Side-chain substitutions in a nanobody against a TetR-like protein

The starting design is a 122-residue nanobody, modelled against a largely helical surface of a TetR-like C-terminal domain-containing protein from Mammaliicoccus lentus. The target sequence may represent just one domain of that protein.

Target: MEIFSNEVIKKVIIHISENIEFYHAILNLDRTSKIEERITDMILSNINYLIGENNTVYGVPDDYYLRYVSGALMSMVKYWVHDENRVSIEELVQYIVTISTRGPLSILKQLIDSKK

Starting nanobody: QVQLVESGGGSVQAGGSLRLSCAASGSKYPFSAMGWYRQAPGKQRELVAAITVKRDTYYADFVKGRFTISRDNAKNTVYLQMNSLKPEDTAVYYCKALDLYDIDYGDFGSYWGQGTQVTVSS

Backbone model:
Amino acid sequence: MEIFSNEVIKKVIIHISENIEFYHAILNLDRTSKIEERITDMILSNINYLIGENNTVYGVPDDYYLRYVSGALMSMVKYWVHDENRVSIEELVQYIVTISTRGPLSILKQLIDSKK
Amino acid sequence: QVQLVESGGGSVQAGGSLRLSCAASGSKYPFSAMGWYRQAPGKQRELVAAITVKRDTYYADFVKGRFTISRDNAKNTVYLQMNSLKPEDTAVYYCKALDLYDIDYGDFGSYWGQGTQVTVSS
């Protein structure tokens, strides 16, 4: 199972989309709600299963790794929920996958290099 | 089997009050969030208010402080106190609940009640 399985991410986003007004009301850009914690816990559980008995991922302690990954995902989802011009589910999933697989700093470096 | 049953609807004159209740059955745990929608004839269903299991509350702009949402986690029940009612509040009011307890591949639960009529006479 991939860390950011397109199928798992897509199912979560589809559910959120189907209940968009409700999530718009209860997901807050400024603070964490109990609903957000439940979604985050599911993501962490799946990633923990893949990590297994390891305490680090490429030298990063698993607690720091898990918080980075889940925080970034939830931030993107919360922004999408409140965006008046929400991109499609497929586009959002592709953005998450692109950043997650290539790395945010590597993508930025590509932009900077293309300007030279 | 989860069921949501609304009660407390009815007819009232403008300026009056009603208290809606929505009792949930078939769930062992308090729902992660509950709320109220309304739908007037020929109009889109719209969110009125929502409340989380931790009792954070959210209201639509048109509520303007007239309605108060609350919940009893032990009874898995959500309430909507509706004061200063206006004819434009006339609608069928629907209870909604989110169950994220067994969240995995597609097991997210959302449930609707069958609705209760609120009629406000001028």

Residues are numbered sequentially along each chain, not by an antibody scheme. All structures and binding effects here come from computation, not measurement.

The nanobody gathers around the target's Phe22, using Ala33 of CDR1, framework Tyr37, Ala50 of CDR2, and Lys96 and Leu98 of CDR3. Lys96 also hydrogen bonds to target Asn19. CDR3 extends across the helices, with Leu100 against target Ile35 and Arg38, and Phe108 against target Val12, His15 and Met42. From CDR2, Lys54 meets target Lys34, and Tyr58 covers target Ala25 and Ile26.

Upon Gly35→Arg and Tyr105→Leu in the nanobody, the complex is predicted to form less readily. Gly35, in CDR1, only grazes target Phe22, and Tyr105, in CDR3, has no steady partner. The variant has no reliable pose to inspect. A long, charged arginine may crowd the space around Phe22, though the two substitutions cannot be separated.

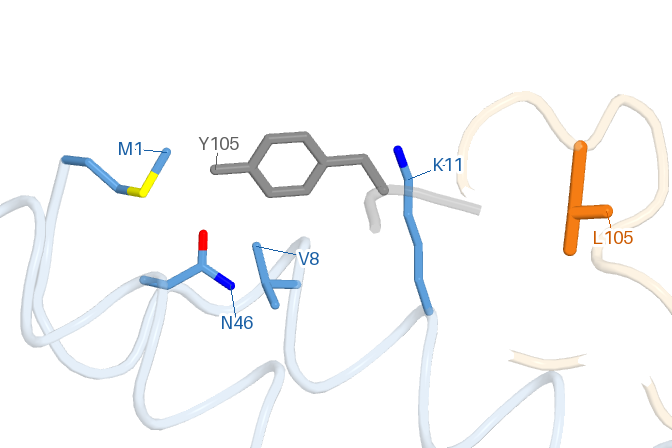
Tyr105→Leu overlaid on the earlier pose near target Val8, Lys11 and Asn46, with the old side chain gray, the new one orange and target residues blue. Throughout, dashed lines are the polar contacts of just the one model drawn; the text goes by what most predictions agree on, which may be fewer bonds.

Introduced into the starting design, Phe108→Pro gives a predicted affinity that is essentially conserved. Proline keeps the contacts with target His15 and Met42 but gives up Val12, while binder Leu98 picks up target Asn19. An aromatic ring seems dispensable here, but with no gain the starting design stays.

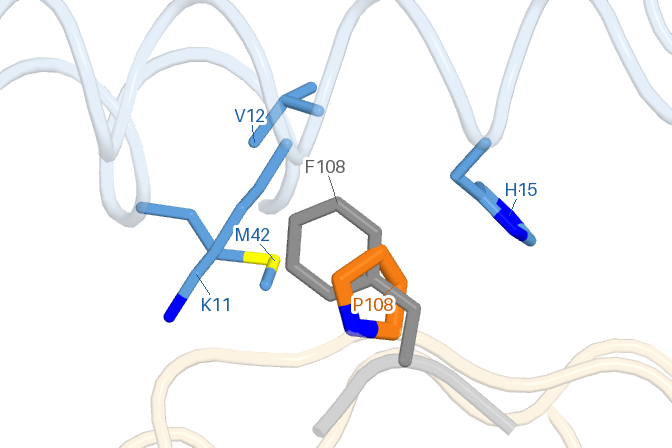
Phe108→Pro beside target Val12, His15 and Met42.

The sequence containing Ala33→Gln and Tyr58→Glu is predicted to bind more loosely. Ala33 lies against target Phe22 and Tyr58 against target Ala25 and Ile26, so both substitutions bring polar groups to nonpolar surfaces. That mismatch, or glutamine's extra bulk, could explain why no convincing pose emerges.

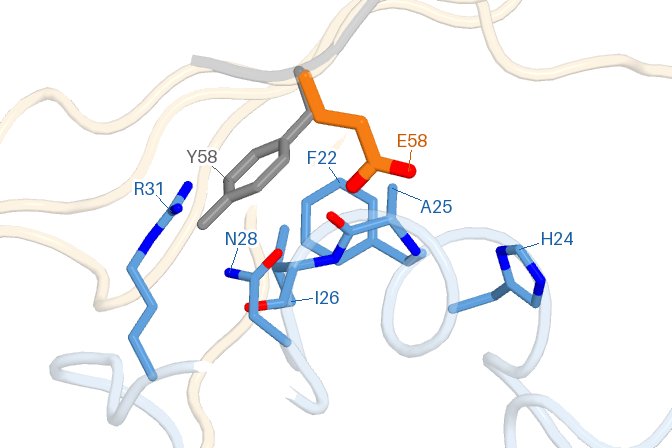
Tyr58→Glu laid onto the earlier pose, near target Ala25, Ile26 and Arg31.

Under Ser32→Thr and Phe108→Ile, computed affinity holds steady. In CDR1, threonine rests on target Ile35 as serine does, and isoleucine reaches the same target Val12, His15 and Met42 as phenylalanine. A branched aliphatic side chain apparently covers this patch adequately, and neither substitution is kept.

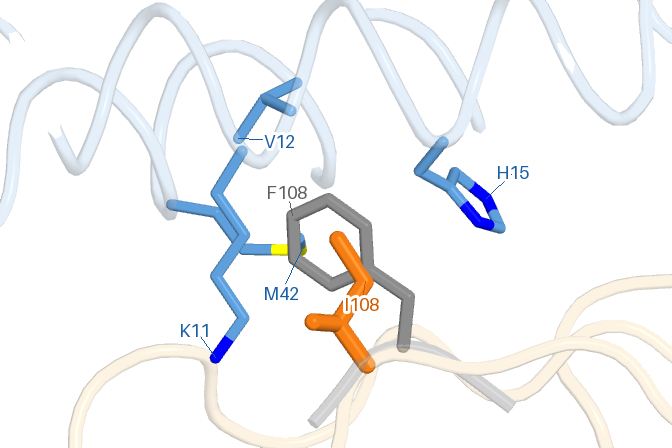
Phe108→Ile with target Val12, His15 and Met42.

Gly35→Asn yields a binder expected to grip the target about as firmly as the starting design. Asparagine makes fuller contact with target Phe22 than glycine does, and the pose shifts. Binder Leu47 gains packing and a backbone hydrogen bond with target Glu21, and binder Thr52 reaches target Ile35. In exchange, binder Ser32 leaves Ile35, and binder Tyr37 and Lys96 leave Phe22. Gains and losses seem to cancel, and Gly35 stays.

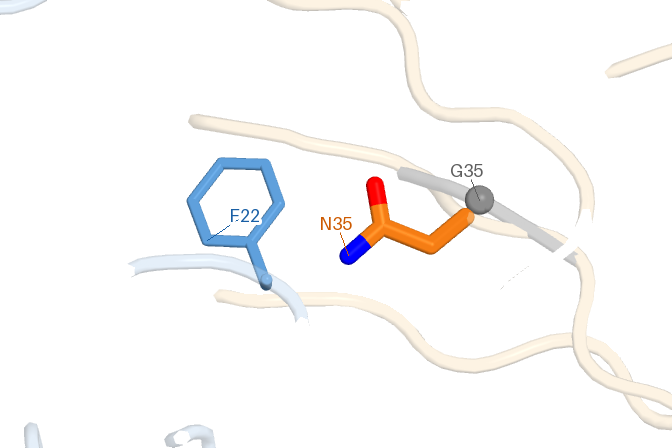
Gly35→Asn beside target Phe22, with the old binder laid onto the new pose.

Introducing Leu98→Pro and Tyr105→Thr lowers predicted binding. Leu98 sits against target Phe22 and Tyr23, whereas Tyr105 has no lasting contact, and the variant finds no dependable pose. I suspect the proline more, since it shortens a central hydrophobic side chain and constrains the backbone of CDR3.

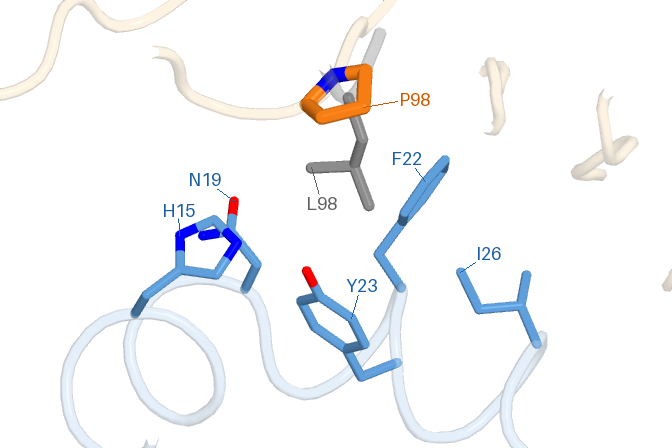
Leu98→Pro superposed on the earlier pose, near target Phe22 and Tyr23.

With Ser32→Thr, Ala33→Thr, Leu98→Thr and Gly106→Pro together, the modelled complex forms less readily, and its pose is uncertain. Thr32 has already been tolerated against target Ile35, which points toward the others. Threonines at 33 and 98 put hydroxyls where nonpolar side chains meet target Phe22. Gly106 only brushes target Lys11, but proline there could distort the loop.

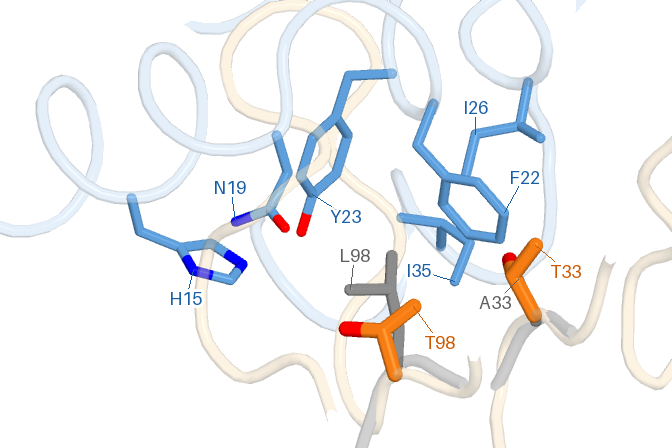
Leu98→Thr and Ala33→Thr overlaid on the earlier pose, near target Phe22, Tyr23 and Ile35.

Ser32→Asn alone leaves predicted affinity about where it was. Serine's packing on target Ile35 gives way to glancing contacts with Ile35 and Arg38. The neutral amide seems to gain little from the nearby arginine, and it is not retained.

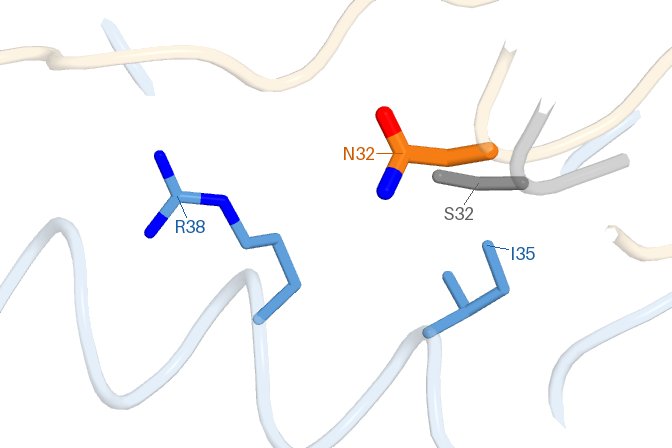
Ser32→Asn near target Ile35 and Arg38.

The sequence carrying Val53→Ser, Leu98→Lys, Tyr101→Leu and Tyr105→Glu is expected to bind more loosely, and it cannot be placed with confidence. Val53 in CDR2 and Tyr105 have no steady partners, and Tyr101 in CDR3 just skims target Arg38. Leu98 has the most contact to lose, and burying a charge against target Phe22 and Tyr23 is a plausible, though unisolated, cause.

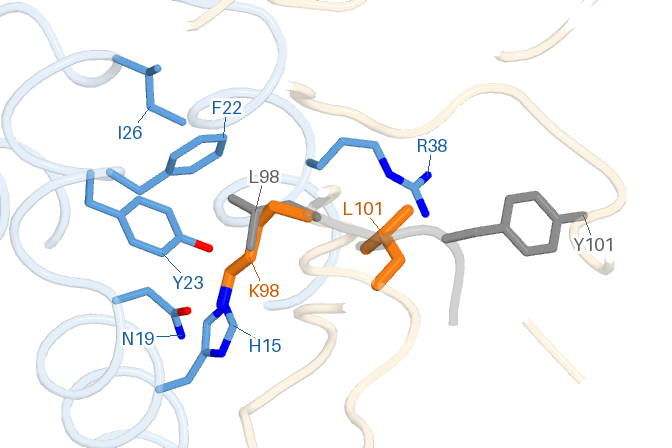
Leu98→Lys and Tyr101→Leu laid onto the earlier pose, near target Phe22, Tyr23 and Arg38.

Under Tyr58→Ala and Tyr105→Phe, predicted affinity is little changed. Alanine still touches target Ala25 but loses Ile26, binder Ser32 slips off target Ile35, and Phe105 stays clear of the target. The ring at 58 therefore looks nonessential, so its loss alone probably does not explain the earlier Glu58 variant. The starting design remains the best so far.

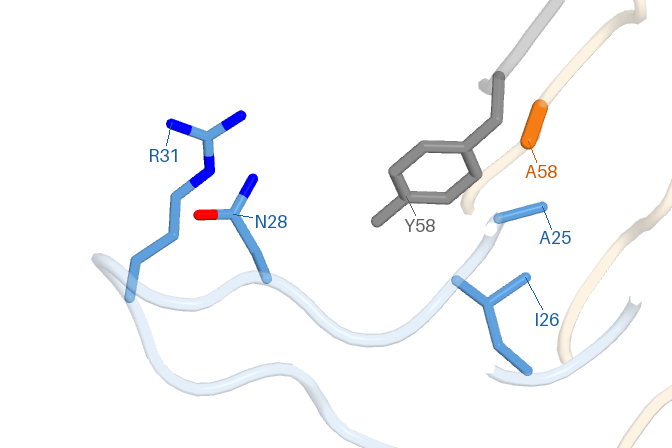
Tyr58→Ala beside target Ala25 and Ile26.

Asp56→Glu with Tyr101→Glu yields a binder predicted to grip the target more firmly. In CDR2, Asp56 has no steady contact, whereas Glu56 forms a salt bridge with Arg31 in a target loop. Glu101, like the tyrosine, only skims target Arg38, though its charge suits that neighbor. Binder Tyr37 also gains contact with target Glu21. Either glutamate may contribute, and both are carried forward in the new best design.

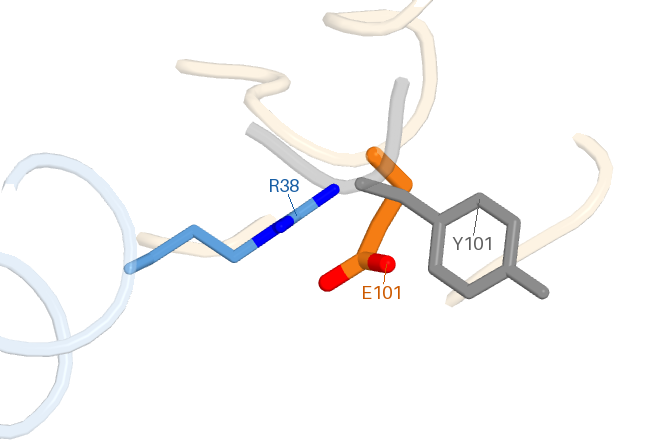
Tyr101→Glu near target Arg38.

Introducing Glu56→Ile and Lys96→Ser into that design lowers computed binding, leaving no trustworthy pose. Isoleucine cannot form the salt bridge with target Arg31, and serine is probably too short to replace lysine's hydrogen bond to target Asn19 and its packing on Phe22. Either loss could be responsible.

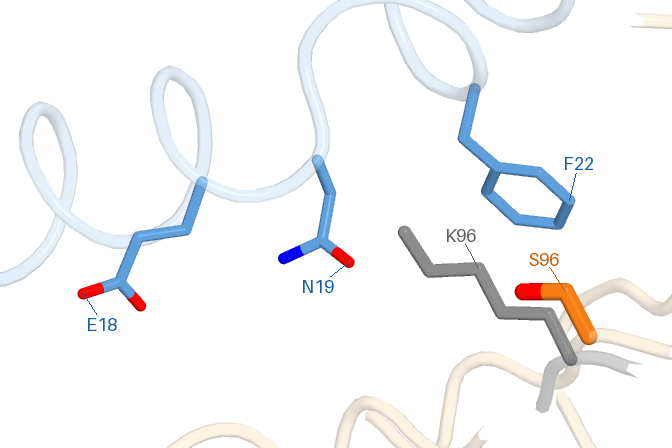
Lys96→Ser superposed on the earlier design's site, near target Asn19 and Phe22.

Upon Leu100→Tyr, the complex is predicted to form less readily. In the best design so far, Leu100 rests against target Arg38 and hydrogen bonds to it through the backbone. This single substitution is enough to leave the pose unresolved, which suggests that the site cannot accommodate a larger, rigid ring with a polar tip.

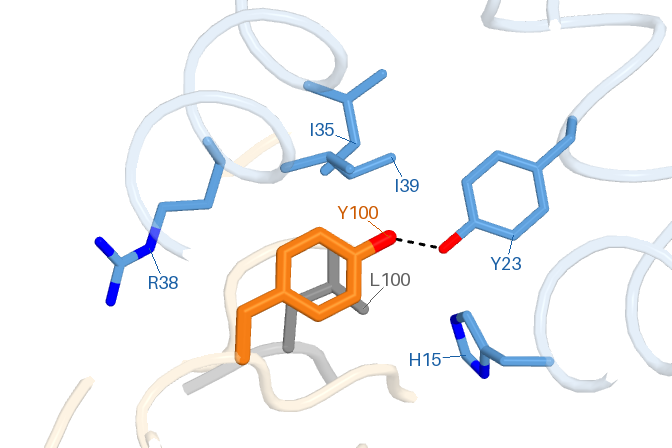
Leu100→Tyr near target His15, Ile35, Arg38 and Ile39.

Leu98→Ile gives a modelled affinity that is roughly conserved. Isoleucine meets target Asn19, Phe22 and Tyr23 just as leucine does, although binder Tyr37 loses target Glu21. Set beside the proline, threonine and lysine variants, this suggests that aliphatic bulk matters more than exact branching. Leucine stays.

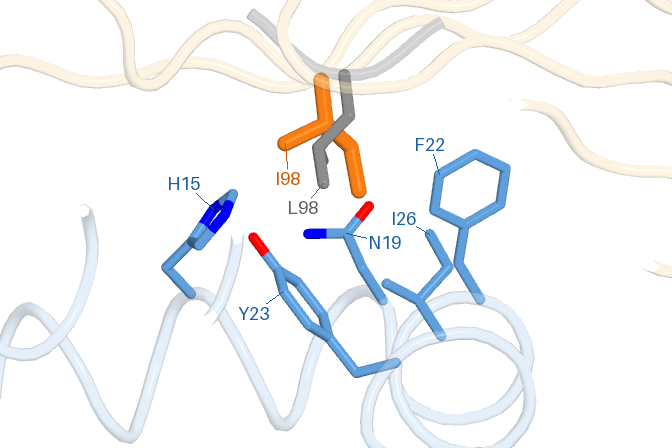
Leu98→Ile against target Asn19, Phe22 and Tyr23.

The sequence containing Ser32→Asp, Glu56→Asp, Ile103→Leu and Phe108→Pro is predicted to bind more tightly. Asp32 keeps the contact with target Ile35 and adds a salt bridge to Arg38, which neither threonine nor asparagine could supply. Asp56, the original residue, now holds the bridge to target Arg31, so glutamate's extra length is evidently not required.

In CDR3, Leu103 adds target His15 to isoleucine's contact with Met42, while Pro108 trades phenylalanine's packing for a backbone hydrogen bond to His15. Binder Tyr37 loses a hydrogen bond to the backbone of target Phe22, and binder Leu100 loses its backbone bond to target Arg38. Proline alone was neutral earlier, but no single substitution can be credited here. All four are carried forward.

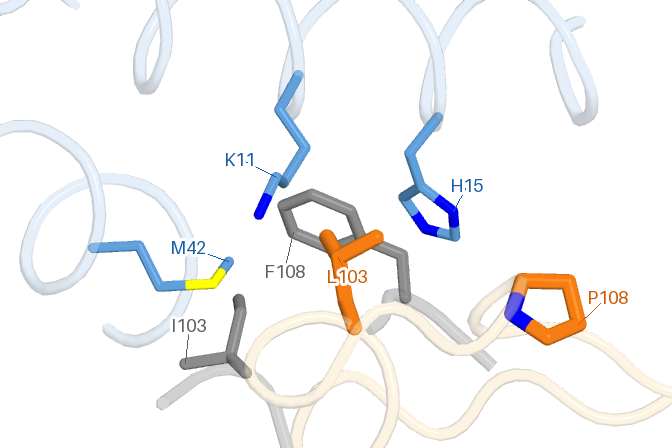
Phe108→Pro and Ile103→Leu near target His15 and Met42, with the old binder laid onto the new pose.

Under Lys54→Asp, predicted affinity goes up. Both side chains lie against target Lys34, and binder Asp32 now also packs against target Arg38. No salt bridge appears at 54, so the likely benefit is the replacement of like-charge repulsion by a more diffuse attraction. The aspartate joins the best design so far.

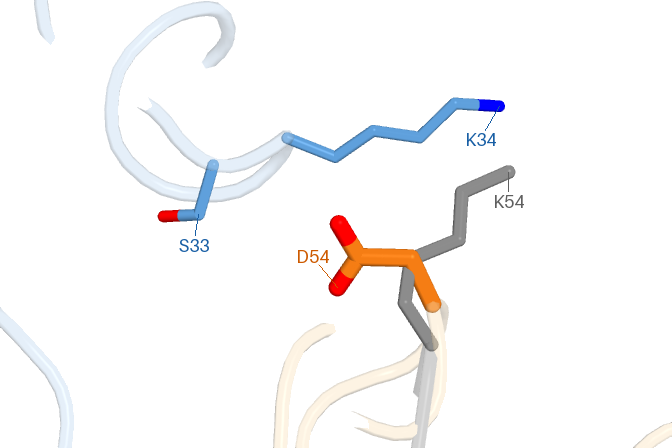
Lys54→Asp beside target Ser33 and Lys34.

Asp104→Leu with Ser110→Ala, both in CDR3, yields a binder expected to grip more firmly than the Asp54 design. Asp104 only brushes target Lys11, whereas leucine settles onto target Val8 and Met42. Alanine gives up serine's hydrogen bond to target Asn19 and merely grazes His15 and Asn19. Added hydrophobic burial is the natural explanation, though it is not tested separately, and both substitutions are kept.

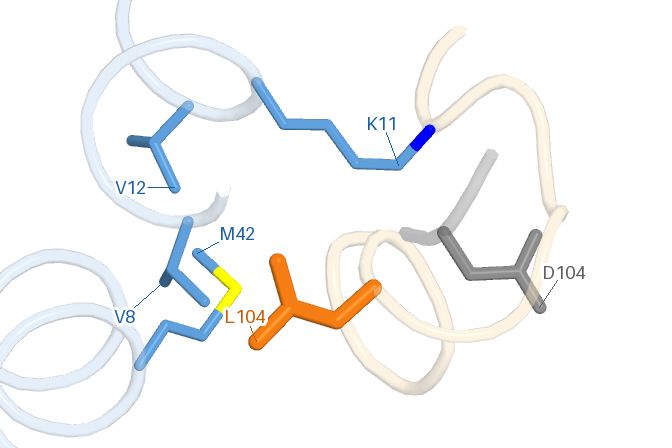
Asp104→Leu with target Val8, Lys11 and Met42.

This variant is the best overall, with a confidently modelled interface and predicted binding far better than the starting design's. It differs from the start by Ser32→Asp, Lys54→Asp, Tyr101→Glu, Ile103→Leu, Asp104→Leu, Phe108→Pro and Ser110→Ala.

Final nanobody: QVQLVESGGGSVQAGGSLRLSCAASGSKYPFDAMGWYRQAPGKQRELVAAITVDRDTYYADFVKGRFTISRDNAKNTVYLQMNSLKPEDTAVYYCKALDLEDLLYGDPGAYWGQGTQVTVSS

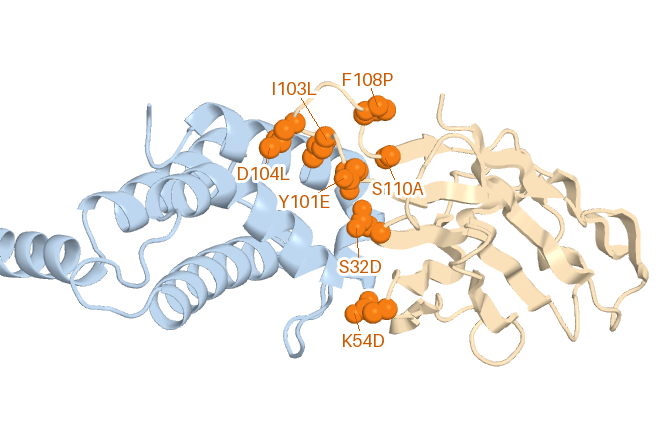
The final complex, with the target pale blue, the binder pale orange and side chains that differ from the start as orange spheres.

The predictions favor a close, largely nonpolar fit around target Phe22. In the binder, that means small residues at 33 and 50, framework Tyr37 and Leu47, leucine or isoleucine at 98, and Lys96 reaching on to target Asn19. Binder leucines at 100, 103 and 104 extend the hydrophobic contact over target Val8, His15, Ile35 and Met42.

Along the target's basic edge, the predictions favor acids. In the final model, binder Asp32 and Glu101 form salt bridges with target Arg38, binder Asp56 pairs with target Arg31 and hydrogen bonds to Asn28, and binder Asp54 hydrogen bonds to the backbone of target Lys34. Binder positions 58 and 108 can do without their rings. The clearest things to avoid are tyrosine at 100 and lysine at 54. On the weaker evidence of combined substitutions, the predictions also disfavor arginine at 35, larger polar residues at 33, a charged, polar or proline residue at 98, and losing the acid at 56 together with Lys96.